User: A phenylalanine sits on a strand of this bacterial hotdog fold thioesterase, amid aliphatic and charged side chains. What does a minibinder need there?

Target: MELPQDEKIIAKSFEESSKGTAVENLGITIEAVDSEQIVLKMPITDKARQPYGLLHGGISMVLAETAASFHACWGIDLAKVYPVGIEINGSHVRSATEGMVRAKGTVIRRTRSIIVHQVDIILEETGQLLSTARVTNFYKKVEKEEG

Starting binder: SEEEAAEHRRRLERLEALTIQMAREFSQGKSPEAAGMIERFGRGVIDVDPGQSLEDFAEALADIIIVQVEARGVTDITEAEIRRIAGQALREVQ

Predicted complex (target, then binder):
């Protein structure tokens, strides 16, 4: 069963915009997206581990912020405005050393200038919550050079 | 002009400072914790954009304060009170 057309366009945009960035380097890919949610996946590789071999809590926050910031673009004319991350608050409640993690982001608040996501980092193999985060993005107007 | 843009930027900065000051002062008698959060989260979060209207900036600043207060479970200051304070600051700068 195919993803809806809007989801396929957005998934392709995610892959294209991720090229050459830390997002691609960490193996972050998009699994699902719609107006209220986004799901990203990332393998736990050495690039994602902290020095004792556990998934780095900071990398989990990179994943959470990536999910929220990308989803903040849903339905937005990026020629006019773009989301800027202004705060992330997270709690790490379990560790993991191996496997695939999912970042499940859902919208919990929208205003004219702000979107807030709840993002849960879940170990795919066990279904266990590893981290949870609240991510706030602010919509900033695109500046144009005075010609 | 550069001078017009600089003047407008100064007005945006004054609006930011005044809104945060007023919200913090309003909150201090109710919740010193909320007042501290407003001070920390309101200061310098949004880059001043000389093309942005005073009205849009006031709304954005209020939105940020509201969201941060709500995210931390603070109920002693409401969305309506924060928007009223931002409106007052806007009127004083205009």
């Amino acid at each position: 069963m195919e993803l809806p057309q809007d989801e396929k366009i957005i998934a392709k945009s995610f892959e294209e915009s991720s090229k050459g960035t830390a997002v691609e380097n960490l193996g972050i890919t998009i699994e699902a997206v719609d107006s209220e949610q986004i799901v990203l996946k990332m393998p736990i590789t050495d690039k994602a581990r902290q020095p004792y071999g556990l998934l780095h809590g900071g990398i989990s926050m990179v994943l959470a912020e990536t999910a929220a910031s990308f989803h903040a673009c849903w339905g937005i004319d990026l020629a006019k405005v773009y989301p800027v991350g202004i705060e992330i608050n997270g709690s790490h409640v379990r560790s993991a050393t191996e496997g695939m993690v999912r970042a499940k982001g859902t919208v919990i608040r929208r205003t004219r200038s702000i979107i807030v996501h709840q993002v849960d980092i879940i170990l795919e193999e066990t279904g266990q919550l590893l981290s949870t985060a609240r991510v706030t993005n602010f919509y900033k107007k695109v500046e144009k050079e005075e010609g | 002009s550069e001078e017009e843009a600089a003047e407008h930027r100064r007005r945006l900065e004054r609006l930011e400072a005044l809104t945060i000051q007023m919200a913090r002062e309003f909150s201090q008698g109710k919740s010193p914790e909320a007042a501290g959060m407003i001070e920390r989260f309101g200061r310098g979060v949004i880059d001043v954009d000389p093309g942005q209207s005073l009205e849009d900036f006031a709304e954005a600043l209020a939105d940020i304060i509201i969201v941060q207060v709500e995210a931390r479970g603070v109920t002693d200051i409401t969305e309506a009170e924060i928007r009223r304070i931002a409106g007052q600051a806007l009127r004083e700068v205009q």

Expert: The structures and effects on binding that follow are a model's plausible guesses, not measurements. The binder's third helix lies across the target's strands, with Ala60 and Ile64 against that phenylalanine, Phe138.

User: What if binder Glu59 goes to Asp and Arg72 to Thr, both in helix 3?

Expert: Computed binding holds about level, so the start remains the best design so far. The shorter acid still pairs with target Arg112, while Thr72 gives up a salt bridge to target Glu87, which seems dispensable.

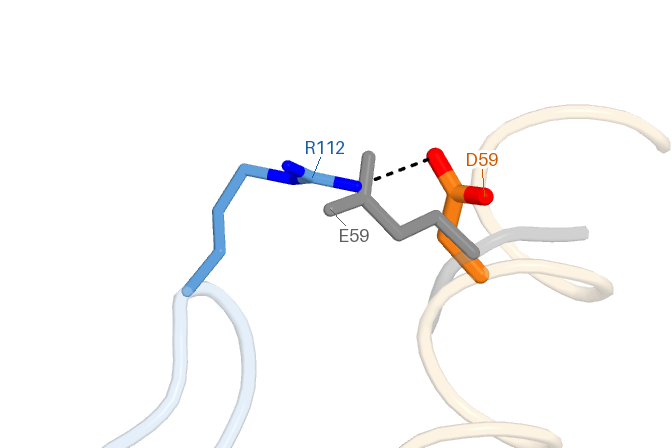
Glu59 to Asp beside target Arg112, with the old side chain gray, the new one orange and target residues blue. Each close-up shows one of several predicted models, with close polar atoms joined by dashes; only those that persist from model to model count as bonds in the text.

User: And Ser31 to Thr in a loop, with Ile64 to Tyr in helix 3?

Expert: The modelled interface improves, and both are kept. Ile64 lies against target Ile86, Ile114 and Phe138; tyrosine retains the Ile114 contact and hydrogen-bonds to target Glu87. A ring with a polar tip plausibly suits this mixed surface. Position 31 makes no lasting contact, though the two replacements are not tested apart.

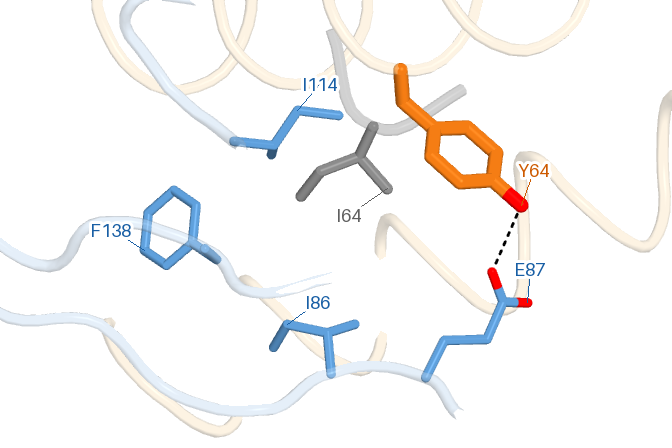
Ile64 to Tyr among target Ile86, Glu87, Ile114 and Phe138.

User: How about Ala60 to His and Asp63 to Leu, in helix 3?

Expert: This mutant is expected to hurt badly and is dropped. Ala60 fits against target Phe138, and Asp63 hydrogen-bonds to target loop residues Thr111 and Ser113. The mutant cannot be placed reliably, but histidine may crowd the ring, and leucine's side chain cannot make those bonds.

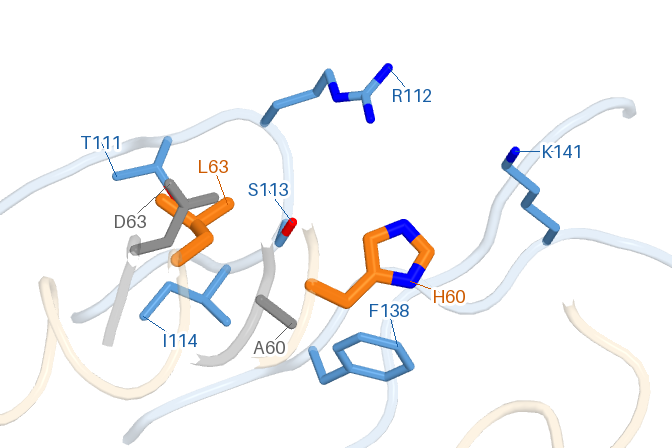
Ala60 to His and Asp63 to Leu, overlaid on the earlier pose near target Thr111, Ser113 and Phe138.

User: What of Val45 to Glu in helix 2, with Asp63 to Tyr?

Expert: Computed binding goes down sharply, so neither stays. The model finds no convincing arrangement. Val45 touches target Phe138, where a charge is probably unwelcome, and tyrosine may be too bulky for aspartate's place by the target loop.

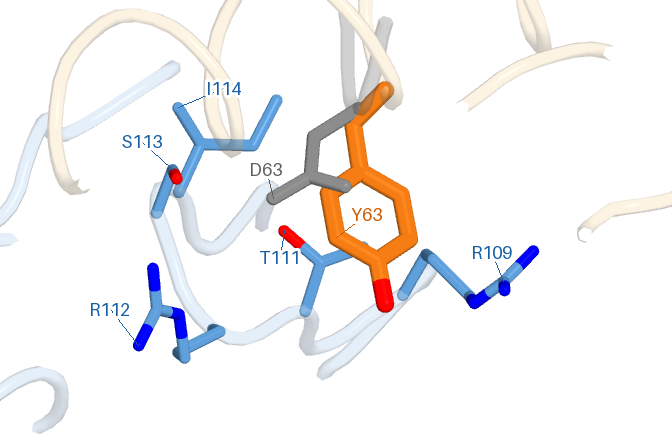
Asp63 to Tyr, overlaid on the earlier pose near target Thr111, Ser113 and Ile114.

User: Glu59 to Pro, with Glu79 to Phe in helix 4?

Expert: The pair is predicted to destabilize the complex greatly and is set aside. Its placement is uncertain, but it removes the acids that pair with target Arg112 and Arg109, respectively. Proline may also distort helix 3.

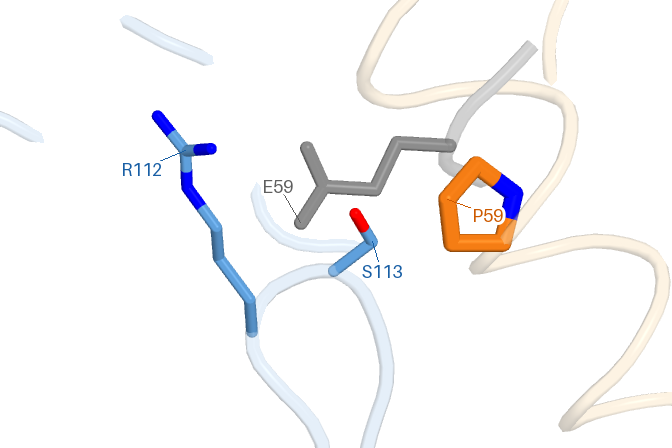
Glu59 to Pro near target Arg112 and Ser113.

User: What about Val67 to Asp in helix 3 and Glu92 to Ala in helix 4?

Expert: The modelled interface deteriorates severely, and the best design so far stands. Val67 rests against target Arg109 and Val116, while Glu92 has no regular partner. Burying a charge could be costly, but there is no trustworthy structure to show the cause.

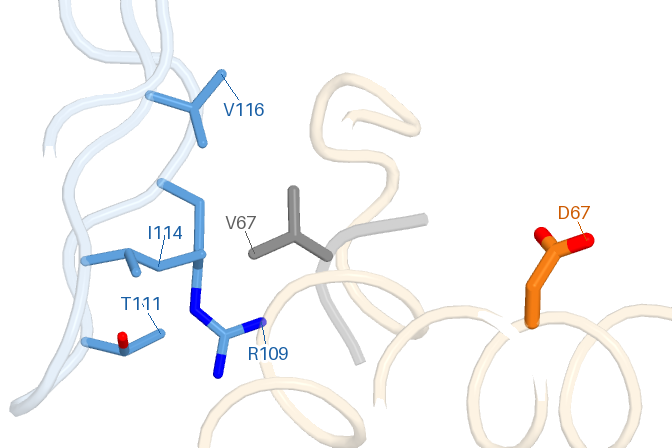
Val67 to Asp, overlaid on the earlier pose near target Arg109 and Val116.

User: And Gln52 to Ile, in a binder loop?

Expert: That is expected to help, and it carries forward. Glutamine only grazes target Phe138, whereas isoleucine settles against it. The gain belongs to this single replacement, probably because a nonpolar side chain covers the ring better.

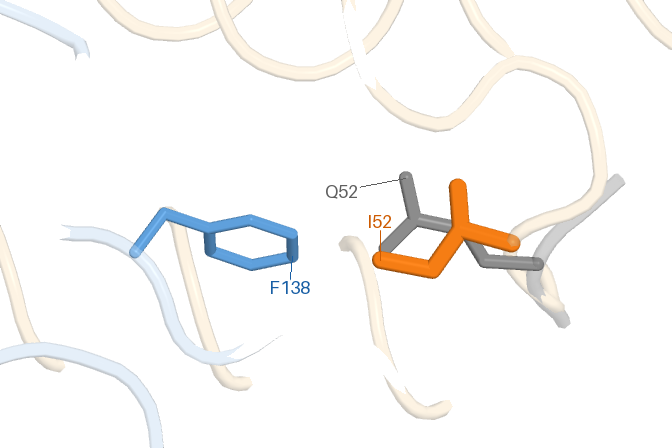
Gln52 to Ile beside target Phe138.

User: Ile66 to Val and Glu70 to Leu, both in helix 3?

Expert: Computed binding hardly moves, and neither is adopted. Either residue at 66 just brushes target Arg109. Leu70 loses the salt bridge to that arginine, perhaps offset by new contacts from binder Gln68 to target Val116 and Thr136.

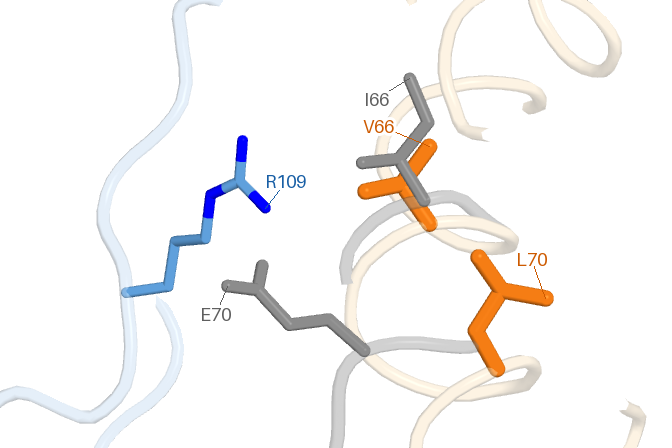
Ile66 to Val and Glu70 to Leu beside target Arg109.

User: What happens with Met37 to Ala in helix 2, plus Val67 to Asp?

Expert: Computed binding goes up, making this the best design so far. Asp67 keeps valine's contact with target Val116 and forms a salt bridge with target Arg134. Binder Ile66 now leans on target Arg109, while binder Asp63 loses some contact with target Ser113. Position 37 has no steady partner either way.

So aspartate can fit at 67, presumably because arginine balances its charge. This mutant differs from the earlier Asp67 mutant in having Ala37, Ile52 and Glu92, and the contacts do not settle which accounts for the reversal.

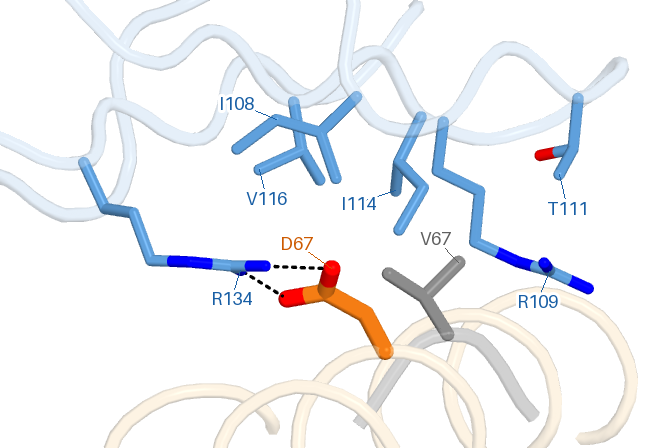
Val67 to Asp among target Arg109, Val116 and Arg134.

User: Gln68 to His, in helix 3?

Expert: It is predicted to destabilize the complex markedly and is discarded. Glutamine skims target Glu87; histidine lightly touches target Ile86, Ile114 and Thr136, and the binder shifts. Its Asp67 gains a salt bridge to target Arg109, but its Val48, Asp49 and Ile66 lose their packing against target Ile86, Phe138 and Arg109, respectively. The rigid ring may be hard to accommodate.

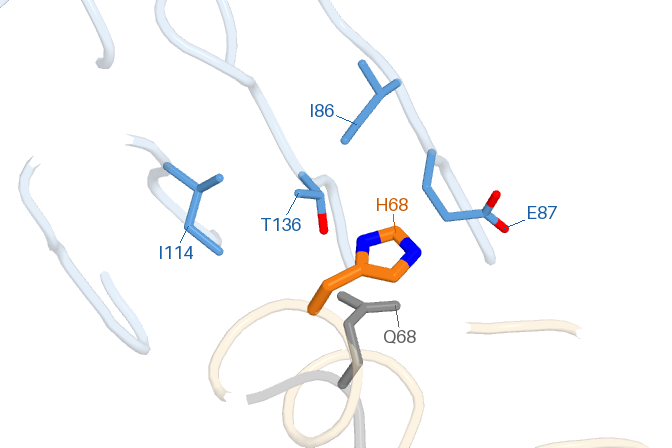
Gln68 to His near target Ile86, Glu87, Ile114 and Thr136, with the old binder overlaid on the new pose.

User: And Gln28 to Glu, in a loop?

Expert: The modelled interface is much the same, so Gln28 stays. Neither side chain consistently reaches the target.

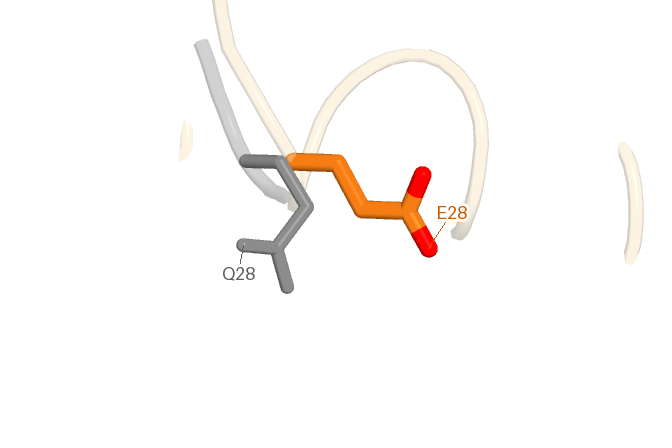
Gln28 to Glu, with no target residue close enough to draw.

User: Phe41 to Leu in helix 2, with Arg83 to Gln in helix 4?

Expert: Together they are expected to hurt greatly and are not kept. Phe41 covers target Ile86 and Ile114, while Arg83 sits near the like charge of target Arg109. Easing that repulsion should be harmless, making the lost ring the likelier cause, but the replacements are not separated and the mutant's placement is unreliable.

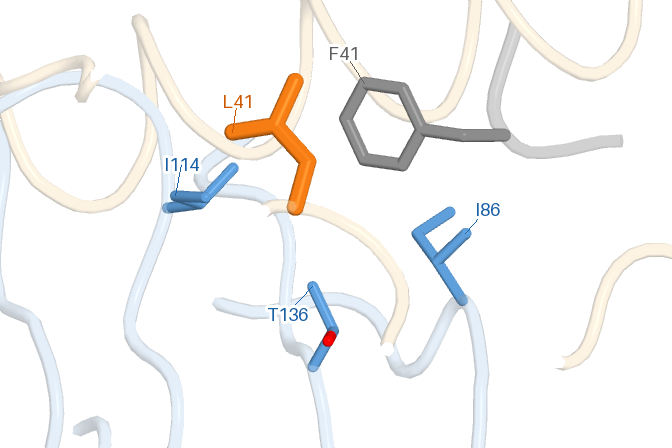
Phe41 to Leu, overlaid on the earlier pose near target Ile86, Ile114 and Thr136.

User: What about Val48 to Leu, in helix 2?

Expert: Computed binding goes down steeply, so valine stays. It nestles among target Val84, Ile86 and Phe138, with a backbone hydrogen bond to target Lys140. Leucine manages only a glancing touch on Ile86, and binder Asp49 comes away from Phe138. The longer, differently branched side chain apparently fits poorly.

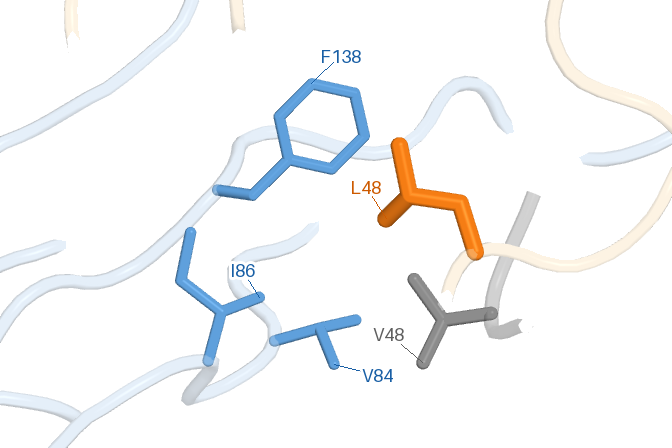
Val48 to Leu among target Val84, Ile86 and Phe138.

User: Glu2 to Ser, in helix 1?

Expert: It is expected to make little difference and is not adopted. Neither residue holds a target contact. Elsewhere, binder Tyr64 meets target Thr136, and binder Asp49 nears the like charge of target Glu143.

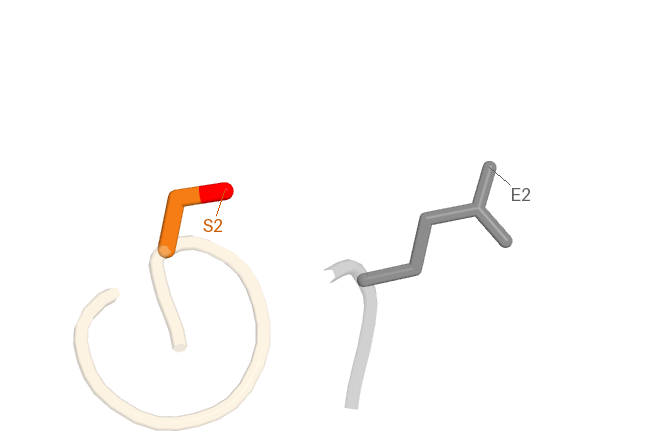
Glu2 to Ser, with the old binder overlaid on the new pose and no target residue close enough to draw.

User: And Ile52 to Thr with Asp63 to Thr?

Expert: The modelled interface deteriorates drastically, and both are dropped. No dependable pose emerges. Threonine offers target Phe138 less nonpolar surface than Ile52 does, and it may not reproduce Asp63's hydrogen bonds to target Thr111 and Ser113.

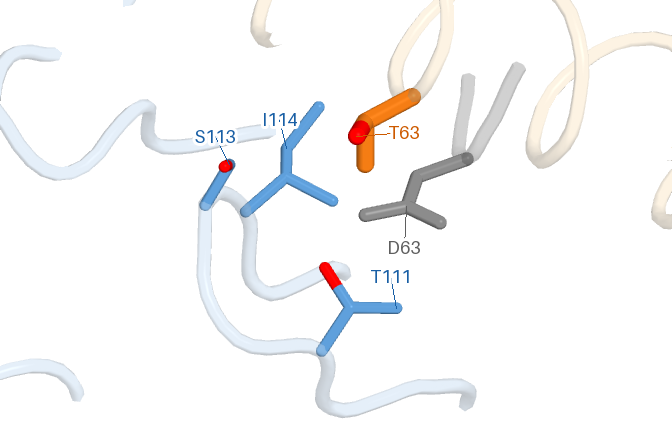
Asp63 to Thr near target Thr111, Ser113 and Ile114.

User: Which design comes out best overall?

Expert: The one carrying Ser31 to Thr, Met37 to Ala, Gln52 to Ile, Ile64 to Tyr and Val67 to Asp. Its computed binding is far better than the start's, and its interface is confidently predicted.

Final binder: SEEEAAEHRRRLERLEALTIQMAREFSQGKTPEAAGAIERFGRGVIDVDPGISLEDFAEALADYIIDQVEARGVTDITEAEIRRIAGQALREVQ

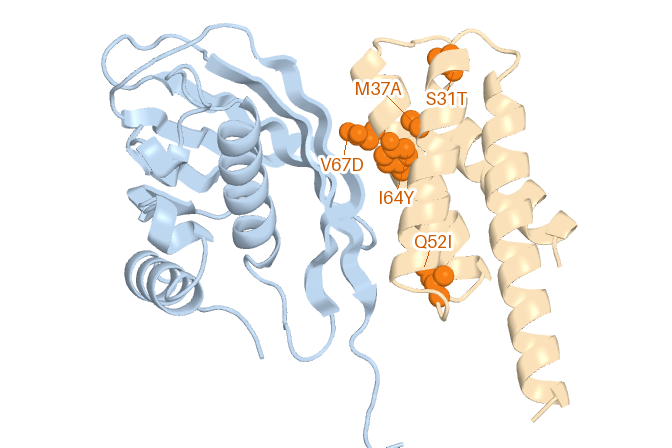
The final complex, with the target pale blue, the binder pale orange and side chains that differ from the start as orange spheres.

User: So what does this target want from a binder?

Expert: The predictions favor closely fitted nonpolar side chains over the strands: binder Val45, Val48, Ile52 and Ala60 around target Phe138, and binder Phe41 on target Ile86 and Ile114. Around these they favor matched polar partners: binder Asp63 for target Thr111 and Ser113, Tyr64 for target Glu87, and acids facing target Arg109, Arg112 and Lys141. Binder Asp67 can pair with target Arg134, though its outcome depends on the accompanying sequence, and the salt bridges from binder Glu70 and Arg72 appear expendable.

In the binder, the predictions disfavor leucine at 48 and histidine at 68. From paired replacements only, they also caution against replacing Asp63, shrinking Phe41, charging position 45 or putting proline at 59.